# Shaping a minibinder for a MarR family regulator

The binder covers a surface of helices, strands and loops where basic side chains mingle with nonpolar ones. That surface belongs to the target, a bacterial MarR family EPS-associated transcriptional regulator.

Target sequence: MNTGLGLEIQYRLLKLLSNEAGLSQREMAKRIGVSLGIVNVFLADLSRRGLVIVQRTRMIGNRMKYRYLLTSAGMEEKTRLAMNFLKLRIEDYEKIKSEIRELAEEVAPPEEVLLKGRAKGTT

Starting minibinder, 94 residues: SEEAKKKIKKLISEHFEYFDKAMELEEESEDEEEASEEEIELKKKGAKKLLEAAKIAAKYFNPEGYKEVEKKLKELYDEGNYDEARFIVVFLIA

The predicted pose of the binder on its target:
Amino acid sequence: MNTGLGLEIQYRLLKLLSNEAGLSQREMAKRIGVSLGIVNVFLADLSRRGLVIVQRTRMIGNRMKYRYLLTSAGMEEKTRLAMNFLKLRIEDYEKIKSEIRELAEEVAPPEEVLLKGRAKGTT
Amino acid sequence: SEEAKKKIKKLISEHFEYFDKAMELEEESEDEEEASEEEIELKKKGAKKLLEAAKIAAKYFNPEGYKEVEKKLKELYDEGNYDEARFIVVFLIA
């Protein structure tokens, strides 16, 4: 639940529910690309924490219908997770940018490339 | 306790196999209110697996409340309220 993958699943569920209130657990699983069991575990946890409300809408015939709704606290948590992921992505970008710069210097011999390659704006 | 967790996980996996097939039939059905006999049977098979998992979970993780949990799960099963029953099992092993 609190791993990097678990936080991503949590964010994606909160994001889906912020956009669409009537999704079934199976529809959520298809959208995220995880098993129905995984969705069920995360939804139960989100509901226990007050981030999602589970409503029983009706029983007609022999089927029970449910609705999963994002609370205001759930919206706040979604935003918090999004901000954290953005921060991590920016850090990864800076690392990749630095690695590209180092590699560019390794393949650019000083005497042959000083005139040509430096103006390209790589890195 | 590790053997109990393995047994619970296996039963939950079997439950979801049946339940996923039942939900597929529900999604394919043009009748929003009436389930086919095949859908009902799959839900019953899945519910049996879920009930067994919940009894084991209650015994090892909530022994003082075992009888109340078993009673509540049977009520939910008889009503067809499988989503709430699954949440109880998840809460017990969390």

All structures and outcomes here are computed, so experiments might show something different. Each design is made from the best one so far, called the baseline, and compared with it. Residues belong to the binder unless marked as the target's.

## Alanine in place of Ser13, proline in place of Val90

What do these changes to the first helix and the tail do?

Result: The design ranks about level with the baseline, which stays. Position 13 makes no steady contact either way. Pro90 keeps valine's contact with target Ala44 but loses target Val41, while Glu84 reaches target Tyr66 and Phe91 leaves target Arg48. Gains and losses may cancel.

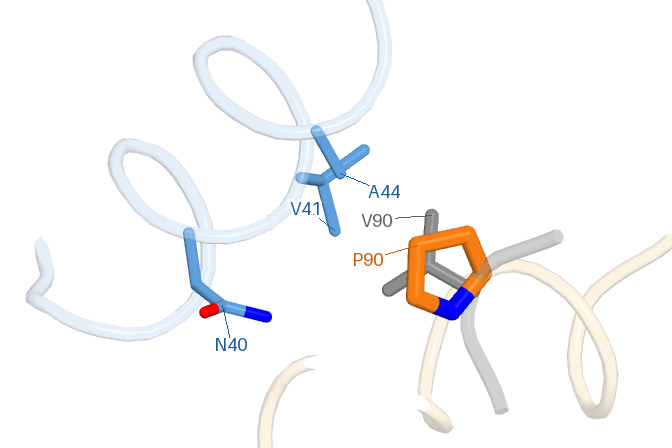
Proline (orange, new) in place of Val90 (gray, old), with target Asn40, Val41 and Ala44 (blue). Dashes in these pictures mark polar contacts in a single prediction; the text goes by what most predictions agree on, which may be fewer bonds.

## Glutamate in place of Ala35, serine in place of Ile40, alanine in place of Phe91

How do changes across the central loop, second helix and tail fare?

Result: The design ranks worse. In the baseline, Ala35 and Ile40 meet target Asn62, and Phe91 rests against target Arg48. No reliable pose emerges to show which change matters.

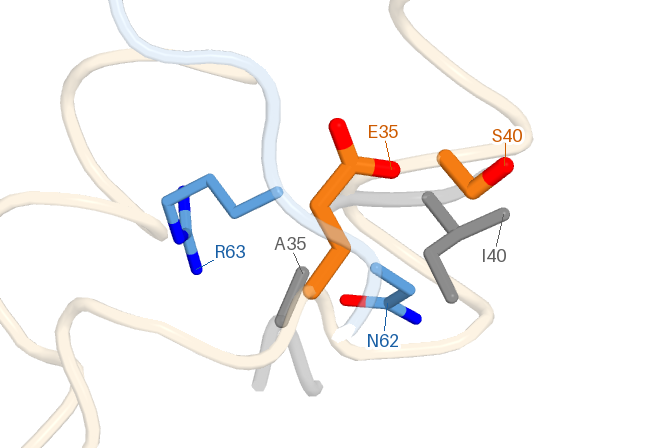
Glutamate in place of Ala35 and serine in place of Ile40, with target Asn62 and Arg63.

## Asparagine in place of Asp31, valine in place of Phe61

What follows from neutralizing a loop charge and shrinking a second-helix residue?

Result: The pair is computed to be unfavorable. Asp31 has a backbone hydrogen bond with target Arg63, whereas Phe61 has no steady partner on the target. The new pose is uncertain, leaving the cause open.

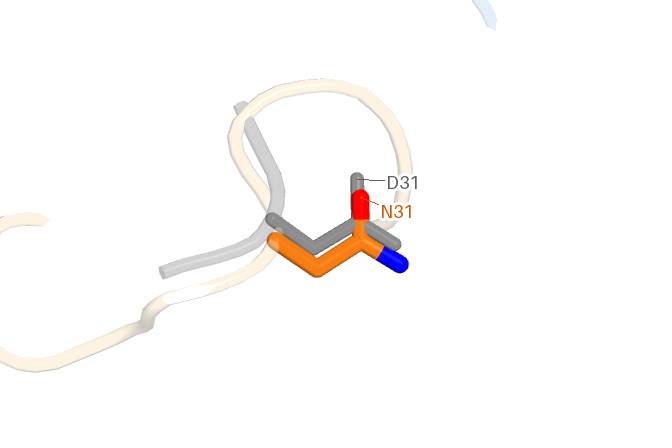
Asparagine in place of Asp31, overlaid on the baseline's pose.

## Asparagine in place of Asp31, proline in place of Phe91

What if the same loop change accompanies a proline in the tail?

Result: This design ranks better and becomes the baseline. Asn31 only grazes target Arg63, and Pro91 retains the contact with target Arg48. The pose shifts, bringing Met23 against target Gly37 and Asn40. Since Asn31 appears in both a worse and a better design, the accompanying change seems to matter.

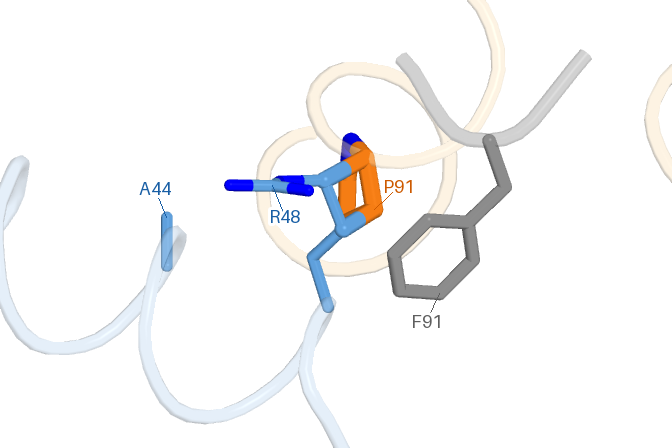
Proline in place of Phe91 near target Ala44 and Arg48, with the old binder overlaid on the new pose.

## Leucine in place of Glu33, asparagine in place of Asp83, leucine in place of Phe87

How does altering the central loop and fourth helix together play out?

Result: The design underperforms in silico and cannot be placed reliably. In the baseline, Glu33 meets target Ile60, Asp83 meets target Tyr66, and Phe87 nestles among target Leu43, Ala44, Val54 and Tyr68. Leucine may fill that nonpolar patch less fully, though its effect is not isolated.

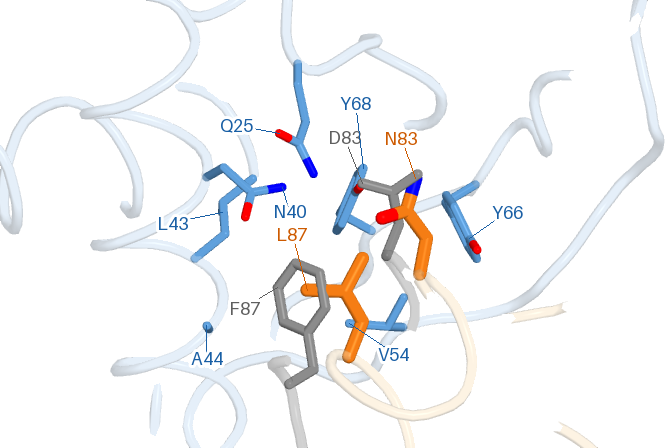
Leucine in place of Phe87 and asparagine in place of Asp83, with target Leu43, Ala44, Val54, Tyr66 and Tyr68.

## Threonine in place of Glu32, lysine in place of Glu84

What happens when a loop acid turns neutral and a fourth-helix acid turns basic?

Result: The design scores below the baseline. Glu32 and Glu84 form salt bridges with target Arg26 and Arg56, respectively. Neither replacement can do so, a plausible cause, although there is no dependable pose to check.

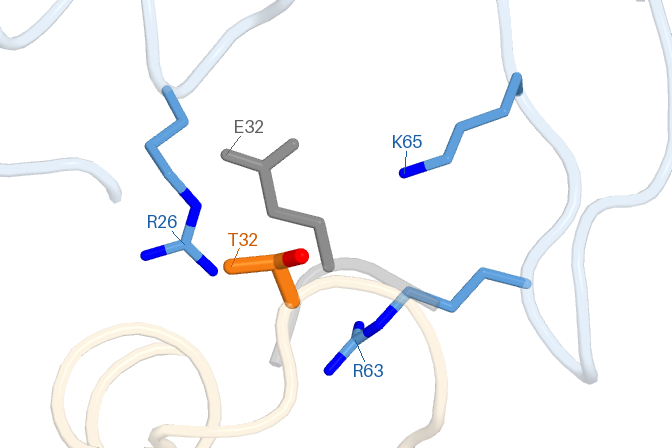
Threonine in place of Glu32, overlaid on the baseline's pose with target Arg26, Arg63 and Lys65.

## Threonine in place of Glu33, glutamine in place of Glu84

And if both replacements are neutral?

Result: The changes are predicted to diminish binding, and the pose is unresolved. Glutamine cannot keep the salt bridge to target Arg56, and branched threonine might disturb the backbone hydrogen bond between position 33 and target Asn62. Either could be responsible.

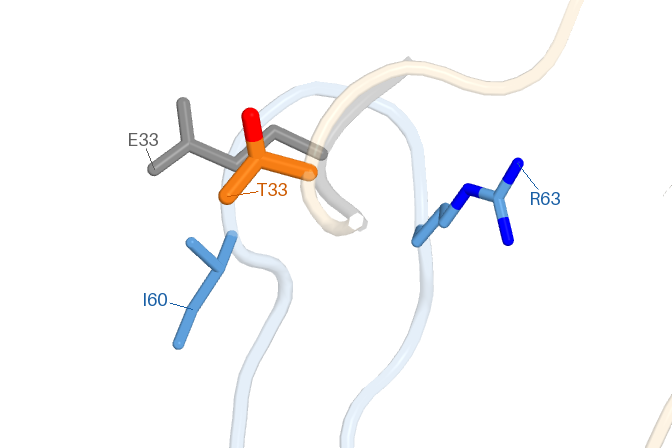
Threonine in place of Glu33, with target Ile60 and Arg63.

## Alanine in place of Ser13, serine in place of Ile88, proline in place of Val90

How does the first pair of changes behave now, alongside a polar tail residue?

Result: The design outperforms the baseline in silico, and all three changes carry forward. None of the new residues steadily touches the target, so the effect is probably indirect. The pose shifts, setting Phe16 against target Leu36, Gly37 and Asn40 as Met23 leaves the latter two. Ser88 cannot take sole credit, because the baseline also differs from that of the first design.

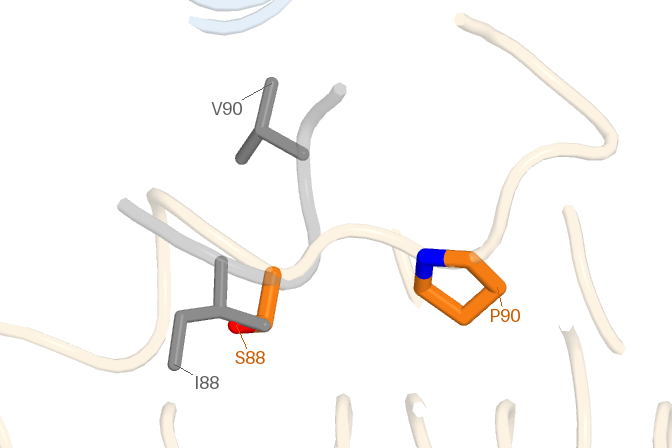
Proline in place of Val90 and serine in place of Ile88, with the old binder overlaid on the new pose.

## Lysine in place of Glu26, glutamine in place of Glu33

What comes of reversing a first-helix charge and removing a loop charge?

Result: The design ranks far worse, with no trustworthy pose. In the baseline, Glu26 lies against target Arg63 and pairs with target Lys65, so lysine there would probably be repelled. Changing Glu33, beside target Ile60, may contribute.

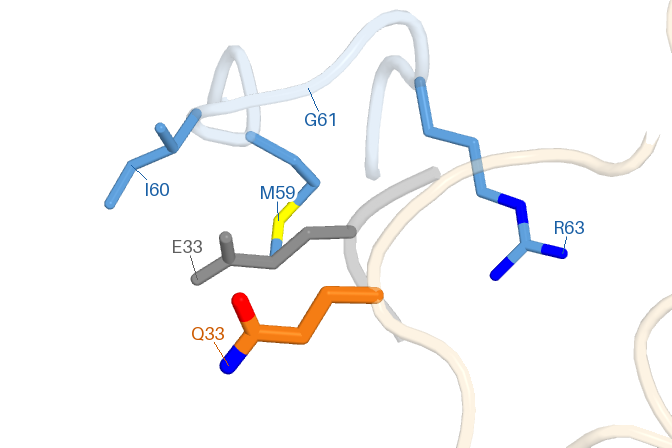
Glutamine in place of Glu33, overlaid on the baseline's pose with target Met59, Ile60, Gly61 and Arg63.

## Lysine in place of Glu26, histidine in place of Asn31

How does that reversal fare with a different loop change?

Result: It scores far below the baseline, again without a reliable pose. The shared Lys26 is the natural suspect, but it is never tested alone, and replacing Asn31 could upset a backbone hydrogen bond with target Arg63.

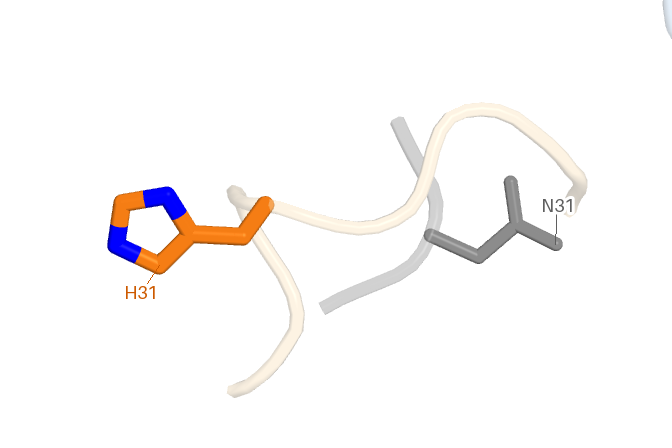
Histidine in place of Asn31, overlaid on the baseline's pose.

## Proline in place of Glu32, histidine in place of Ala35

What do ring-bearing residues do in the central loop?

Result: They are computed to be strongly unfavorable. Glu32 and Ala35 make backbone hydrogen bonds with target Arg63 and Asn62, respectively. Proline's rigidity or histidine's bulk may distort this arrangement, but the new pose is too uncertain to tell.

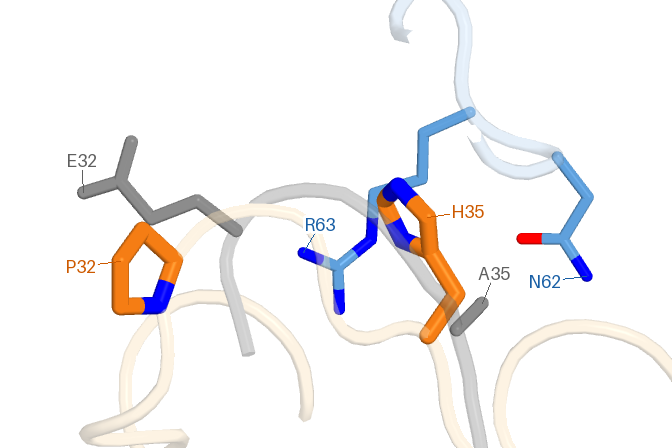
Proline in place of Glu32 and histidine in place of Ala35, overlaid on the baseline's pose with target Asn62 and Arg63.

## Glutamine in place of Glu27, alanine in place of Arg86

What if the first and fourth helices each give up a charge?

Result: The design underperforms by a wide margin in silico, with no settled placement. In the baseline, Glu27 forms a salt bridge with target Arg26, and Arg86 engages target Asn40 and Tyr66. Net charge is unchanged, which suggests that local interactions matter.

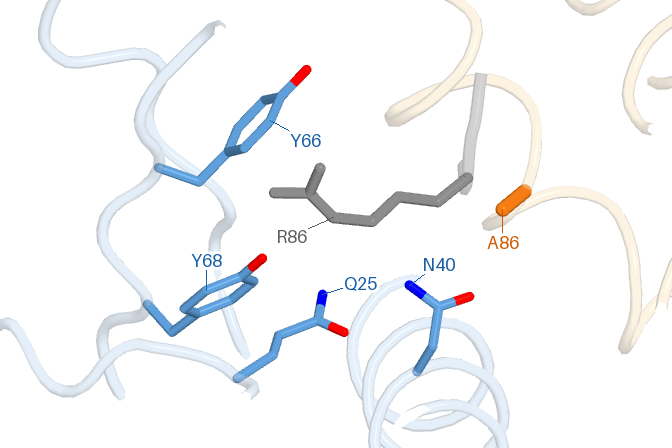
Alanine in place of Arg86, with target Gln25, Asn40, Tyr66 and Tyr68.

## Asparagine in place of Phe16, valine in place of Asp20

How does rearranging polar and nonpolar character along the first helix turn out?

Result: The pair is predicted to boost binding and joins the baseline. Asn16 gives up phenylalanine's contacts with target Leu36, Gly37 and Asn40. Val20 loses the salt bridge to target Arg26 and only brushes target Gly37 and Val41. The pose shifts and Met23 returns to target Gly37 and Asn40, which may outweigh those losses.

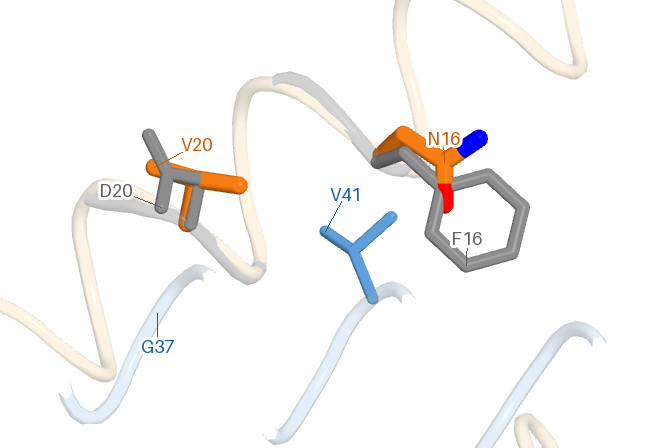
Asparagine in place of Phe16 and valine in place of Asp20 near target Gly37 and Val41, with the old binder overlaid on the new pose.

## Histidine in place of Glu34, tyrosine in place of Ala35, glutamine in place of Arg86

What do aromatic loop residues and a fourth-helix amide bring?

Result: The design ranks worse. Gln86 preserves arginine's contacts with target Asn40 and Ala44, but positions 34 and 35 lose their hydrogen bonds to target Asn62. Glu39 also loses its salt bridge to target Arg63. The loop changes seem the likelier cause.

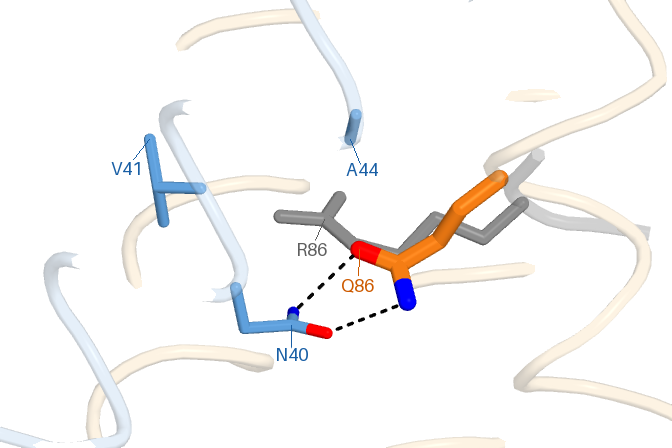
Glutamine in place of Arg86, with target Asn40, Val41 and Ala44.

## Proline in place of Val20, aspartate in place of Glu26

How does the first helix respond to a proline and a shorter acid?

Result: The design scores below the baseline. Asp26 keeps glutamate's contacts and adds a salt bridge with target Arg26, while Pro20 loses only glancing contacts. That hardly explains the drop; proline may strain the helix.

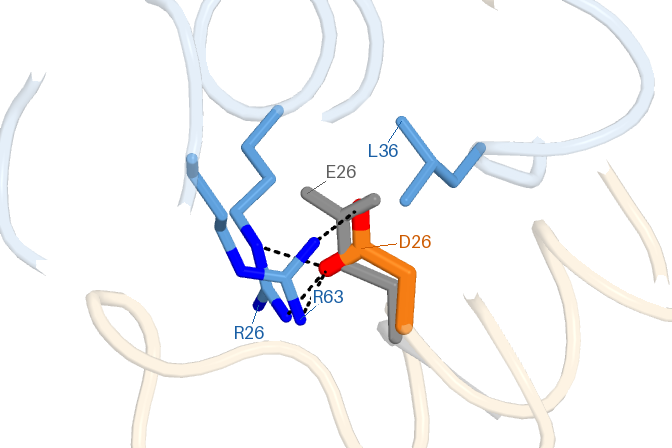
Aspartate in place of Glu26, with target Arg26, Leu36 and Arg63.

## Aspartate in place of Val20, arginine in place of Glu79

What follows from restoring Asp20 while reversing a third-helix charge?

Result: The combination is computed to be favorable and becomes the baseline. Asp20 merely skims target Val41, and position 79, previously without steady contact, puts a like charge near target Arg56. Neither explains the gain. It may arise elsewhere, as Glu32 adds a backbone hydrogen bond with target Lys65, Glu84 meets target Arg56 and Phe87 reaches target Ser47.

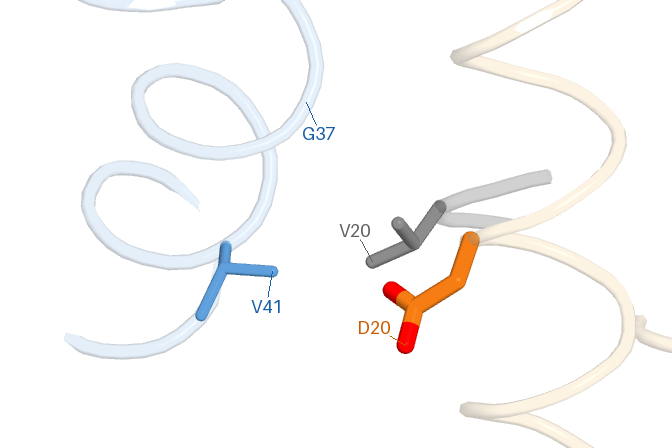
Aspartate in place of Val20, with target Gly37 and Val41.

## Alanine in place of Met23, leucine in place of Ile56

What do these nonpolar changes in the first and second helices do?

Result: They are predicted to diminish binding. Met23 spreads over target Leu36, Gly37 and Asn40, whereas alanine scarcely reaches the first two. Position 56 has no steady target contact either way, so lost methionine packing is the likelier explanation.

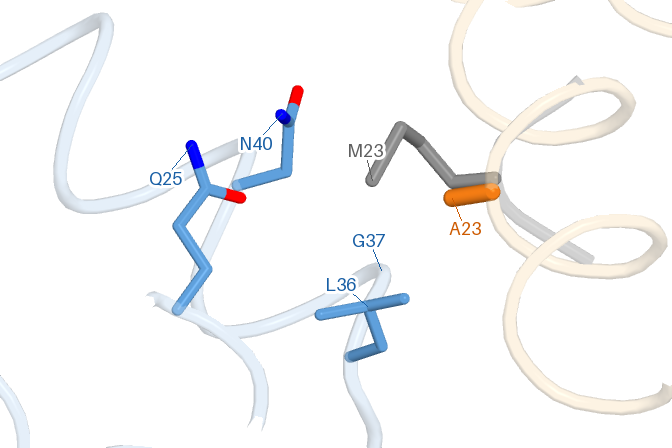
Alanine in place of Met23, with target Gln25, Leu36, Gly37 and Asn40.

## Aspartate in place of Glu34, valine in place of Pro91

How do a shorter loop acid and a branched tail residue compare?

Result: The design ranks worse. Asp34 loses the hydrogen bond to target Asn62, perhaps for lack of reach, and Val91 makes only faint contact with target Arg48, where proline sits closely. Either loss could count.

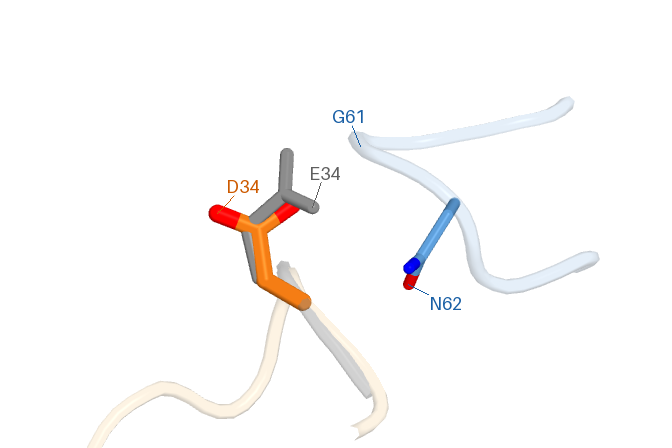
Aspartate in place of Glu34, with target Gly61 and Asn62.

## Serine in place of Glu33, lysine in place of Arg86

What about a small loop residue and a different base in the fourth helix?

Result: The design underperforms in silico. Ser33 keeps the contacts with target Ile60 and Asn62. Lys86 keeps those with target Asn40 and Ala44, adding a backbone hydrogen bond with target Arg48. The contacts do not account for the decline.

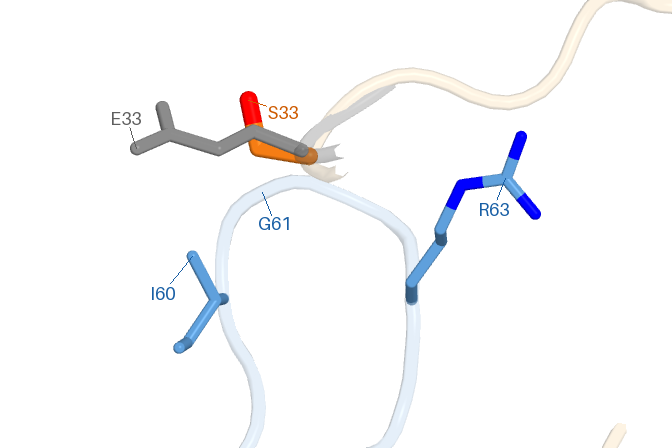
Serine in place of Glu33, with target Ile60, Gly61 and Arg63.

## The resulting binder

The best design overall is the one that restores Asp20 and introduces Arg79. It also carries Ala13, Asn16, Asn31, Ser88, Pro90 and Pro91. It ranks far better than the start, and its interface is predicted with confidence.

Final sequence: SEEAKKKIKKLIAEHNEYFDKAMELEEESENEEEASEEEIELKKKGAKKLLEAAKIAAKYFNPEGYKEVEKKLKELYDRGNYDEARFSVPPLIA

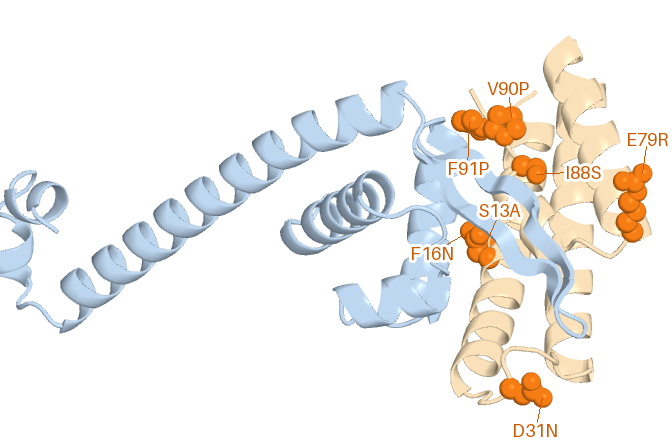
The final complex, with the target pale blue, the binder pale orange and side chains that differ from the start as orange spheres.

## What this target wants from a binder

The predictions favor acids facing the target's arginines: Glu26 and Glu39 at target Arg63, Glu32 at target Arg26, and Glu84 at target Arg56. They also favor sizable nonpolar side chains, with Met23 over target Leu36 and Gly37, and Phe87 among target Leu43, Ala44, Val54 and Tyr68. In the central loop, a long Glu34 and a small Ala35 suit hydrogen bonding to target Asn62. Arg86 bonds to target Asn40, and Pro91 rests against target Arg48.

Designs rank worse when they put lysine at 26, remove the acid at 84, shrink Met23 or Phe87, replace any of residues 32 to 35 or Arg86, or put proline at 20 in the first helix. Because every design combines changes, these preferences for single positions remain inferences.